Mutating a minibinder against an ArsR family transcriptional regulator

The target is an ArsR family transcriptional regulator from Rathayibacter: MSEYVRPANLTEALDRAIDVLGNRVKVAALLALQEGGATGTELAARLGVSQVLVRYHLVALERLGILTVEPPRSEVDVRRRYFHVDRSALACLVDALNVVLSNTSTEMLPIGGASRTSGLGRADRPAR

The starting binder is: DPETFEDMVRFMIRFLEEKSKFSGDKEVERAIRKAKRVLEDEDKTESELEDVLDEMLFAAQAYV

In silico complex, binder last:
Amino acid sequence: MSEYVRPANLTEALDRAIDVLGNRVKVAALLALQEGGATGTELAARLGVSQVLVRYHLVALERLGILTVEPPRSEVDVRRRYFHVDRSALACLVDALNVVLSNTSTEMLPIGGASRTSGLGRADRPAR
Amino acid sequence: DPETFEDMVRFMIRFLEEKSKFSGDKEVERAIRKAKRVLEDEDKTESELEDVLDEMLFAAQAYV
Repeated sequence: MSEYVRPANLTEALDRAIDVLGNRVKVAALLALQEGGATGTELAARLGVSQVLVRYHLVALERLGILTVEPPRSEVDVRRRYFHVDRSALACLVDALNVVLSNTSTEMLPIGGASRTSGLGRADRPAR
Repeated sequence: DPETFEDMVRFMIRFLEEKSKFSGDKEVERAIRKAKRVLEDEDKTESELEDVLDEMLFAAQAYV
């Protein structure tokens, strides 16, 4: 009932990951698409949900860059348009959740010239 | 639930026109106008109906 208020410690990337990965229809669509691309009609049938509902979520995922379409939307008069997972984008989305596993080592030293990590991530060189 | 793309487009137009949060949104209104033009075209194709459905859903995402 209250309007959603984003807690101040959520980045946009983390909030987006929660929005996607906390939604059953979005996750079910992503799982189904792991086997290959599909049309919205095919996904609706496979998931047992209405095509309007599944397409609402597929278009949301496309807007976020998690899905792409083939042929691209710039091409008209196509016979079928398939949704595909952008696996790199999906991996980045999933990786955004990893901050909840961190215990304070999110401030890593810059790549390269650092002589040691700070006392957070590499204070203990045998612990892996 | 609507089974054809034509019925889905008609459903989506009605749905969006009834929702106050989309009222006055130029992208949503533009998508609705295009969808209505397609519905009135006697030579409309399934591809055109599918595209305008997705365009309406895409425009509606700005409020989610």

Every structure and every effect on binding described here is computed, not measured.

Trial 1 makes D1E/Q61D/A62N, and the variant is expected to be a weaker binder than its parent, the starting design. The binder's Gln61, on helix 3, lies against target Tyr56, Ala60 and Arg63 and hydrogen-bonds to the Tyr56 backbone. The shorter, charged Asp61 keeps none of this, Glu1 loses the contact with target Ser50, and Asn62 finds no partner. Emptying the site at 61 is a plausible cause, though the mutations are not separated.

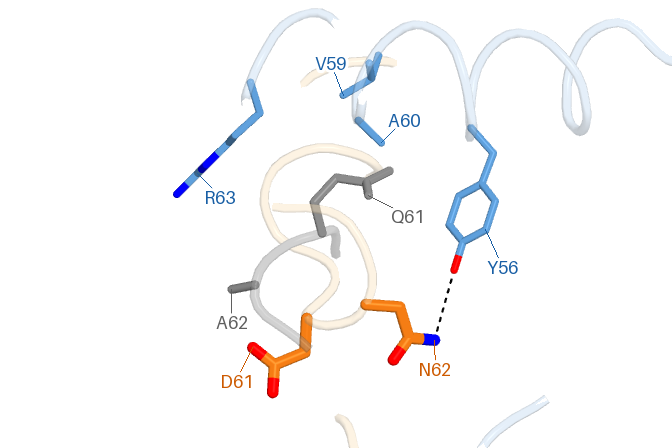
Q61D/A62N near target Tyr56, Val59, Ala60 and Arg63, with old side chains in gray, new ones in orange and target residues in blue. Only one of the repeated predictions is pictured each time, with dashes for its possible hydrogen bonds; the text follows the consensus of the predictions, so the two can differ.

Trial 2, D1N/Q61I, is expected to bind about as well as the parent. The binder's Ile61 gives up the hydrogen bond but keeps the glutamine's other contacts and adds target Val59, while Asn1 only grazes target Ser50. A hydrocarbon side chain can evidently occupy the site at 61. The starting design remains the parent.

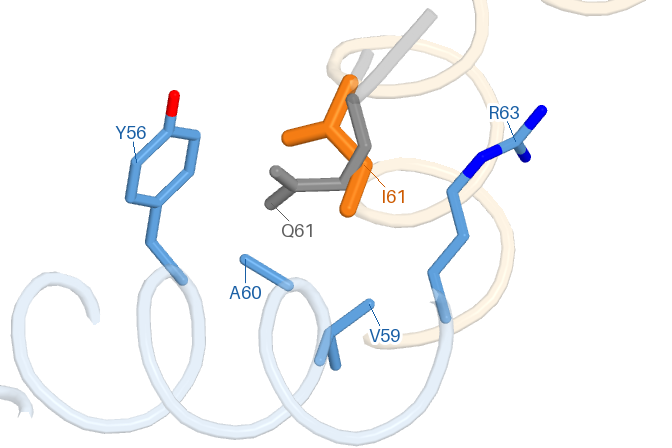
Q61I with target Tyr56, Val59, Ala60 and Arg63.

With F5T/D54N/Q61M, trial 3 gives what is expected to be a much weaker binder, and its position on the target is uncertain. In the parent, Phe5 on helix 1 rests against target Gln51 and Arg55, and Asp54 on helix 3 forms salt bridges with target Arg55 and Arg73. Asparagine has nearly the shape of aspartate without the charge, which makes D54N a suspect, but the smaller Thr5 or the flexible Met61 could contribute.

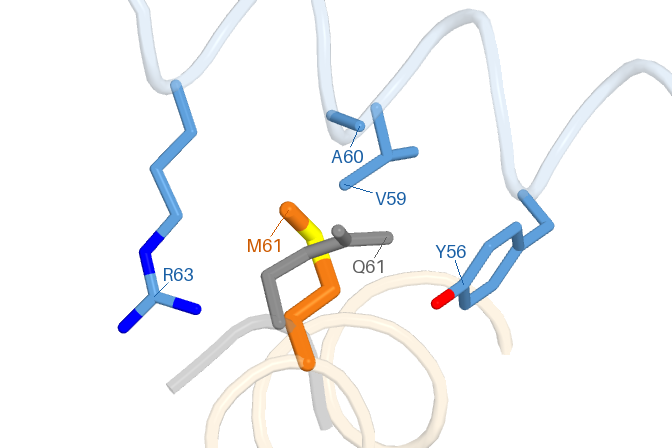
Q61M with target Tyr56, Val59, Ala60 and Arg63.

Trial 4 introduces S47G/Q61L and is expected to yield a stronger binder. The binder's Leu61 sits against target Tyr56, Val59, Ala60 and Arg63, a largely nonpolar surface that suits leucine. Near the start of helix 3, Ser47 touched target Asp77 and hydrogen-bonded to the Val78 backbone. Gly47 only brushes them, but the binder's Thr45 and the backbone of its Glu48 now hydrogen-bond to Asp77, so glycine may let this end settle differently. Since Ile61 reached the same residues as leucine without a gain, neither mutation can take sole credit. Both are carried forward.

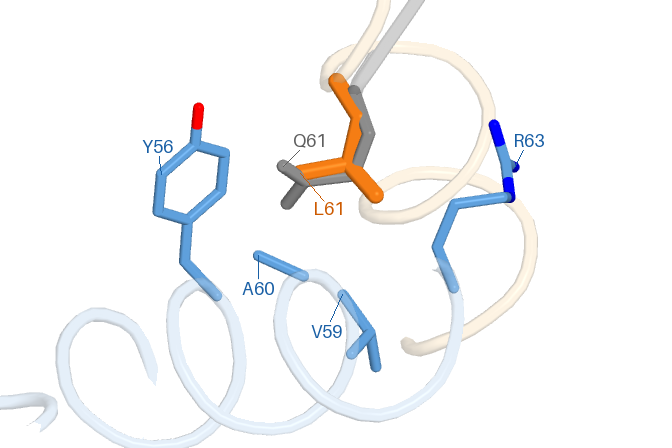
Q61L with target Tyr56, Val59, Ala60 and Arg63.

In trial 5, A60M/A62P/V64N is expected to bind more strongly than the new parent. The binder's Ala60 had no lasting contact, whereas the longer Met60 reaches target Tyr56. At the C terminus, Asn64 replaces the valine's nonpolar contact with a hydrogen bond to that same tyrosine. Pro62, like the alanine before it, stays off the target, so any effect is probably on the shape of the tail. Fuller use of Tyr56, with its ring and polar groups, is a reasonable reading of the gain. This variant becomes the parent.

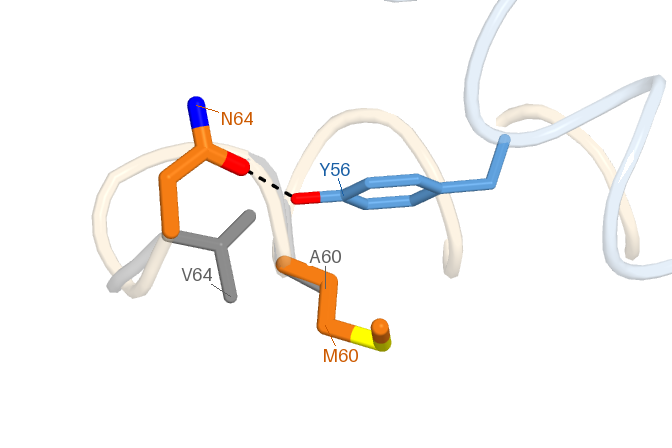
V64N/A60M with target Tyr56.

A weaker binder is expected from trial 6, G47H/F58Y. The binder's Phe58 spans target Val59, Glu62, Arg63 and Arg73, but Tyr58 retains only Arg63, perhaps because its hydroxyl prevents the ring from seating in the same way. His47 gains a contact with target Val78, while the binder's Thr45 lets go of target Asp77. Either mutation could be responsible, and neither is kept.

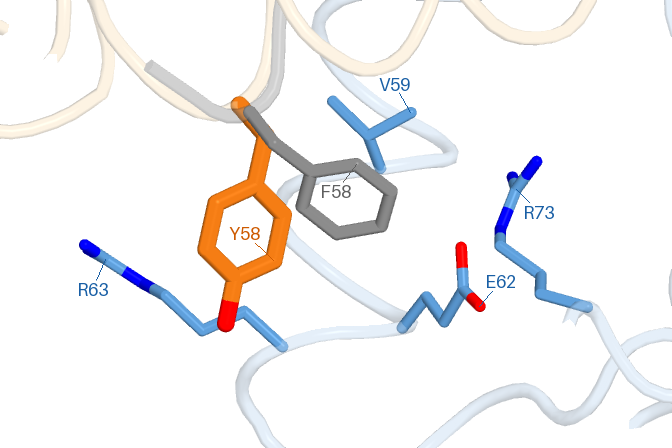
F58Y with target Val59, Glu62, Arg63 and Arg73.

Trial 7 tries D1N/F5S, with no appreciable change in expected binding. Asn1 and Ser5 lose the contacts their predecessors made with target Ser50 and Gln51. The binder's Thr45 also leaves target Asp77, and its Asp51 gains a salt bridge to target Arg73. The N-terminal contacts look dispensable, which makes F5T a less likely culprit in trial 3. The parent stays.

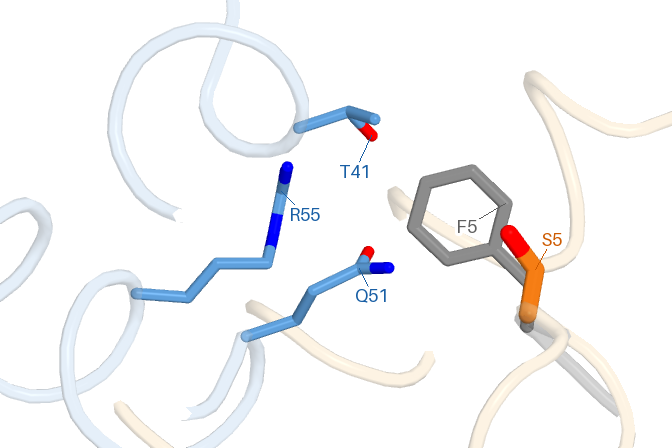
F5S with target Thr41, Gln51 and Arg55.

E48Y/L57W, in trial 8, is expected to make a far weaker binder. Tyr48 preserves the backbone hydrogen bond and contact with target Asp77 and removes a like-charge pairing, so little seems amiss there. The binder's Leu57, however, lies against target Arg55 and Tyr56, and Trp57 trades Arg55 for Val59 while the binder's Leu61 loses Tyr56. The indole may be too large for the middle of this interface.

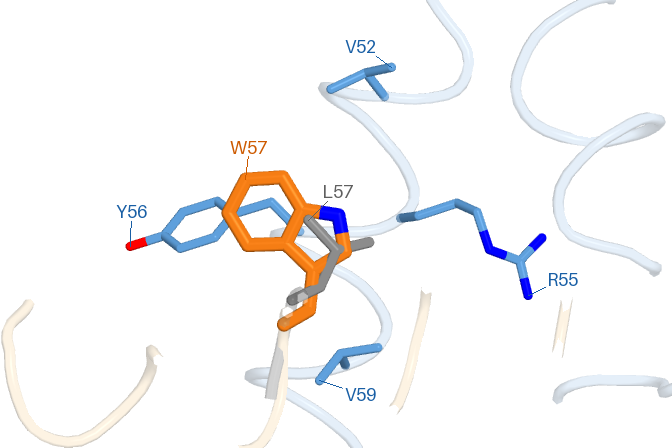
L57W with target Val52, Arg55, Tyr56 and Val59.

Trial 9 makes E50Q/N64D, and expected binding stays level with the parent's. The binder's Glu50 forms a salt bridge with target Arg55, whereas neutral Gln50 hydrogen-bonds to the backbone of target Arg79. Asp64 keeps the hydrogen bond to target Tyr56 and also rests against it. The salt bridge from 50 appears replaceable, although compensation by Asp64 is possible. Neither mutation is adopted.

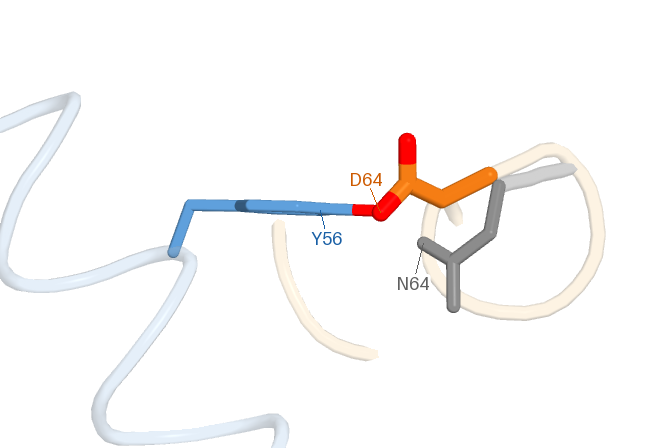
N64D with target Tyr56.

For trial 10, E48A/D54K, the expectation is a much weaker binder. Lys54 puts a positive charge beside target Arg73, where the aspartate paired with both Arg55 and Arg73. Ala48 loses hold of target Asp77, and the whole binder shifts on the target. Swapping attraction for repulsion at 54 is the likeliest explanation.

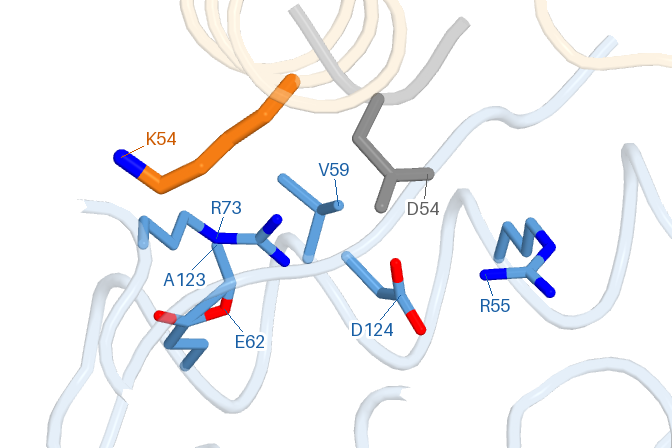
D54K with target Arg55, Val59, Glu62, Arg73, Ala123 and Asp124.

Trial 11 pairs G47A/E50Q and is expected to be neither a stronger nor a weaker binder. The methyl group of the binder's Ala47 touches target Val78 and Arg79, so there is room for a small side chain. Gln50 lies along target Arg55 without a salt bridge, and the binder's Phe11 and Met12 slip off target Val52. The charge at 50 again seems optional, and the parent is retained.

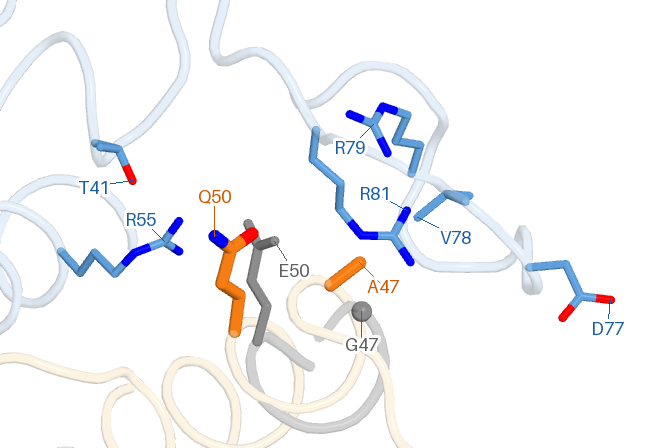
E50Q/G47A with target Thr41, Arg55, Asp77, Val78, Arg79 and Arg81.

In trial 12, F5P/L57I leaves expected binding essentially unchanged. The binder's Ile57 keeps the leucine's contacts with target Arg55 and Tyr56 and adds Val59, consistent with a site that accepts an aliphatic side chain of this size. Pro5 makes no lasting contact, though the backbone of the binder's Glu3 now hydrogen-bonds to target Gln51. The parent carries on.

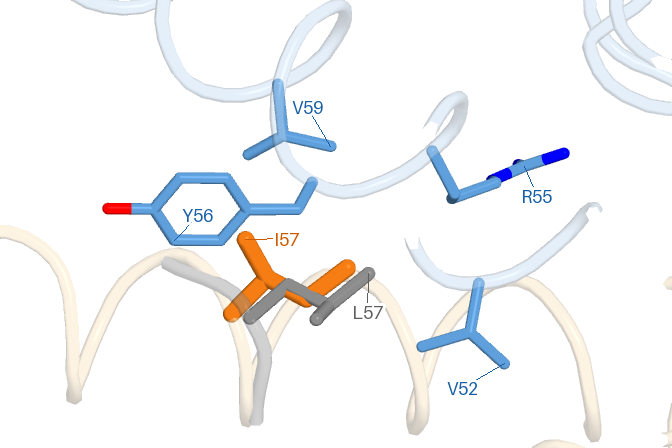
L57I with target Val52, Arg55, Tyr56 and Val59.

Trial 13, E3D/E48Q, is expected to match the parent as a binder. Position 3 is off the target before and after. Gln48 removes the negative charge next to target Asp77 and keeps both the contact and the backbone hydrogen bond. That apparent repulsion probably costs little, and the mutations are not kept.

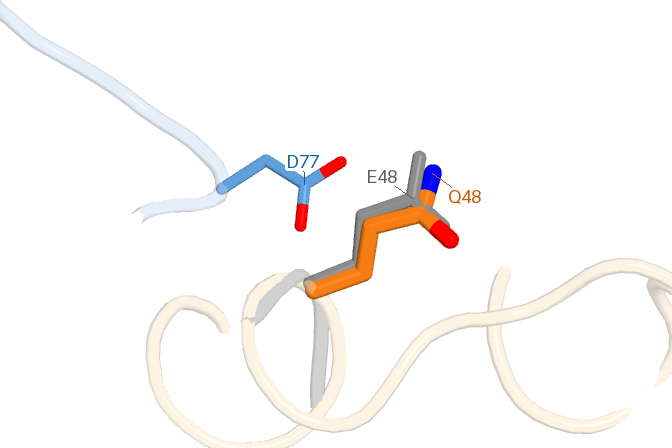
E48Q with target Asp77.

E48K/D54K follows in trial 14 and is expected to be a far weaker binder. Lys48 could in principle pair with target Asp77, but it hardly reaches it. Lys54 again sits by target Arg73 with no salt bridges, and the binder's Phe58 loses that arginine too. A large loss with two different substitutions at 48 points toward the shared D54K, although both also loosen the hold on Asp77.

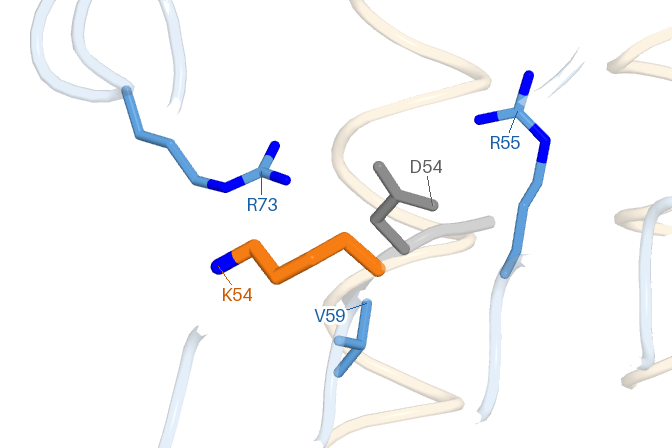
D54K with target Arg55, Val59 and Arg73.

Trial 15 combines E50L/D54E/L57Y, giving what is expected to be a much weaker binder. Glu54 retains the salt bridges to target Arg55 and Arg73 and extends to Phe83. Leu50 touches target Gln51 and Arg55 without a charge, and Tyr57, like the tryptophan earlier, exchanges target Arg55 for Val59. The binder moves, and its Phe5 and Met8 leave target Gln51. Keeping an acid at 54 is therefore not sufficient, and its extra length or the ring at 57 may be displacing the helix.

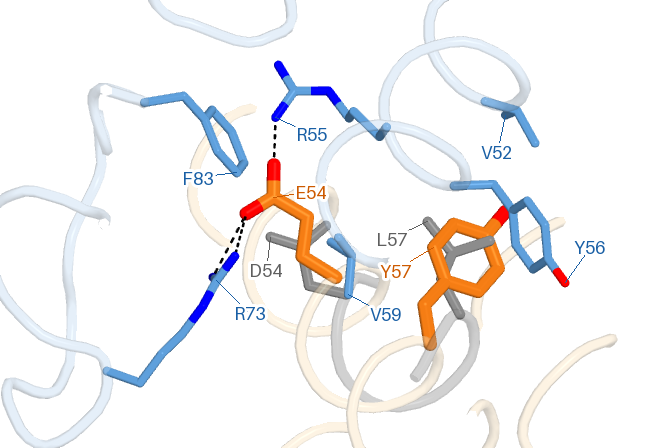
D54E/L57Y with target Val52, Arg55, Tyr56, Val59, Arg73 and Phe83.

Far weaker binding is expected for D54N/L57V/N64L in trial 16, and the complex cannot be modelled reliably, so the new contacts are unknown. Chemically, Asn54 lacks the charge that pairs with the target's arginines, Val57 is shorter than leucine, and the Leu64 side chain cannot hydrogen-bond to target Tyr56. The result echoes trial 3, which also contained D54N.

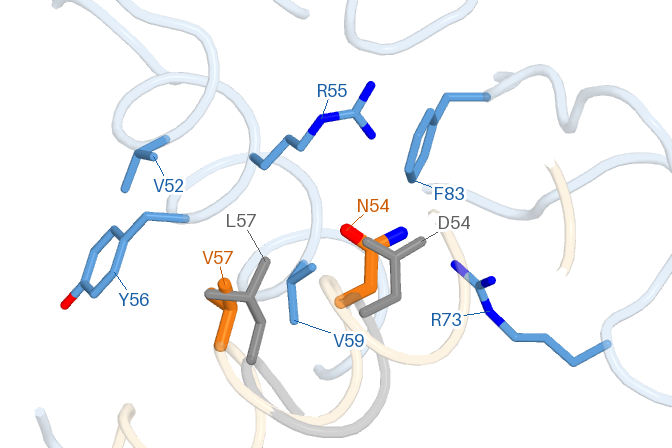
D54N/L57V with target Val52, Arg55, Tyr56, Val59, Arg73 and Phe83.

Trial 17 makes G47Y/E50V/L57K, which is expected to be a much weaker binder and has no dependable placement on the target. Tyr47 adds a large ring where glycine lay near target Asp77 and Val78. Val50 removes an acid beside target Arg55, and Lys57 brings a positive charge to a nonpolar contact with that same arginine. Crowding and repulsion are both plausible, but cannot be told apart.

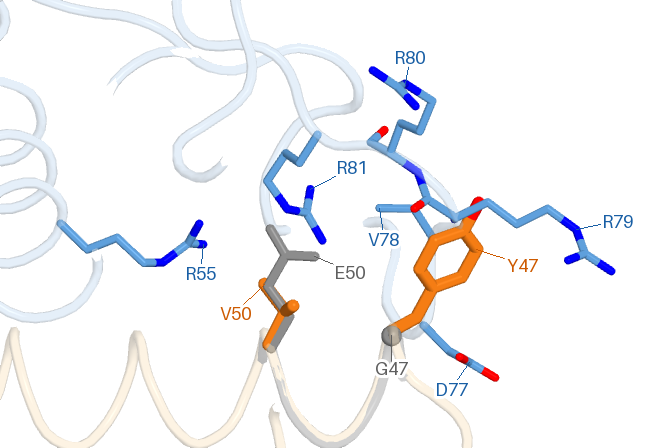
G47Y/E50V laid onto the parent's pose, with target Arg55, Asp77, Val78, Arg79, Arg80 and Arg81.

With D1N/E50S/L53V, trial 18 is expected to bind much as the parent does. Asn1 leaves target Ser50. The binder's Ser50 gives up the salt bridge and only skims target Arg55, as position 53 does with either leucine or valine. Meanwhile the binder's Asp51 picks up target Arg73, which may offset the loss. These positions seem peripheral, and the parent is unchanged.

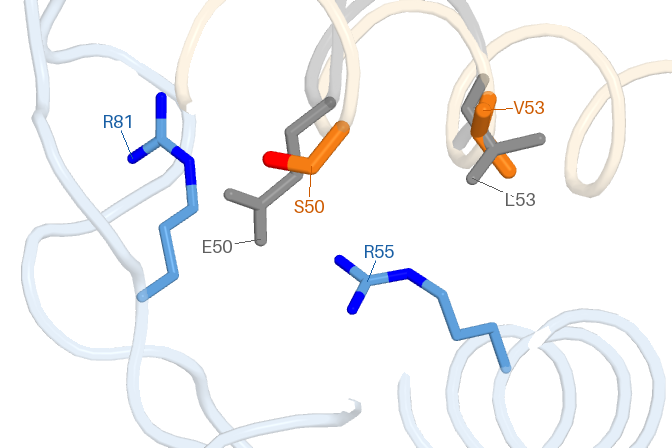
E50S/L53V with target Arg55 and Arg81.

In trial 19, E50R/L53M/L61N is expected to be a far weaker binder, with no trustworthy model of the complex. Arg50 would bring a positive charge toward target Arg55, and Asn61 puts a short polar group where leucine covered target Tyr56, Val59, Ala60 and Arg63. Met53 alters a position with only marginal contact. The first two changes are the likelier causes, though none is isolated.

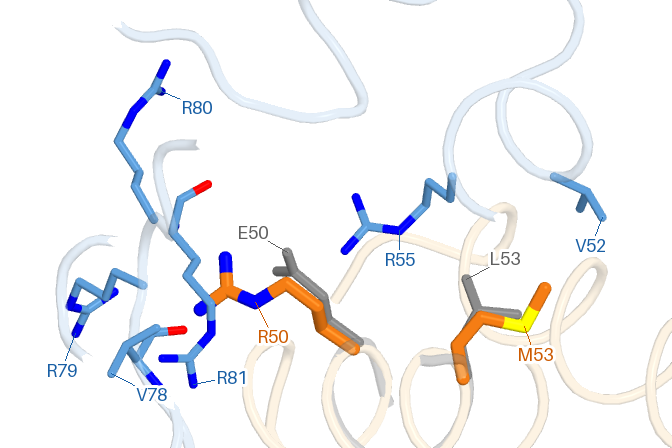
E50R/L53M laid onto the parent's pose, with target Val52, Arg55, Val78, Arg79, Arg80 and Arg81.

The best design is the one from trial 5, carrying S47G/A60M/Q61L/A62P/V64N. It is expected to be a much stronger binder than the starting design, and its interface is modelled with confidence.

Its sequence is: DPETFEDMVRFMIRFLEEKSKFSGDKEVERAIRKAKRVLEDEDKTEGELEDVLDEMLFAMLPYN

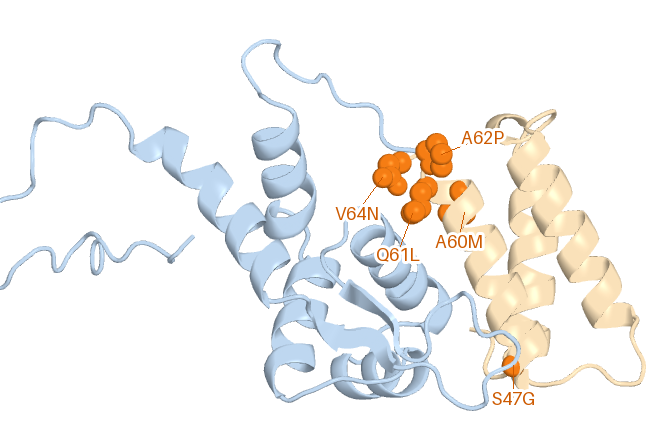
The whole final complex, with the target in pale blue, the binder in pale orange and the side chains that differ from the start as orange spheres.

The predictions favor a binder whose helix 3 offers acid to the target's arginines and nonpolar side chains to the surface around target Tyr56 and Val59. They favor aspartate at binder position 54, between target Arg55 and Arg73: every variant that replaces it is predicted to bind far more weakly, though always alongside other mutations. The binder's Asp51, never mutated here, adds a salt bridge to target Arg81. Further along the binder, the preference is for leucine or isoleucine at 57, phenylalanine at 58 and leucine at 61, with Met60 and a hydrogen-bonding asparagine or aspartate at 64 engaging target Tyr56. Glycine or alanine suits binder position 47, next to the target's Asp77 loop.

The binder's positions 1, 3 and 5 are forgiving, 48 accepts glutamine, 50 accepts glutamine or serine, and 53 accepts valine. The predictions argue against positive charge at 50, 54 or 57, aromatic rings at 47 or 57, and short polar side chains at 61, with the caution that each was seen only in combination with other mutations.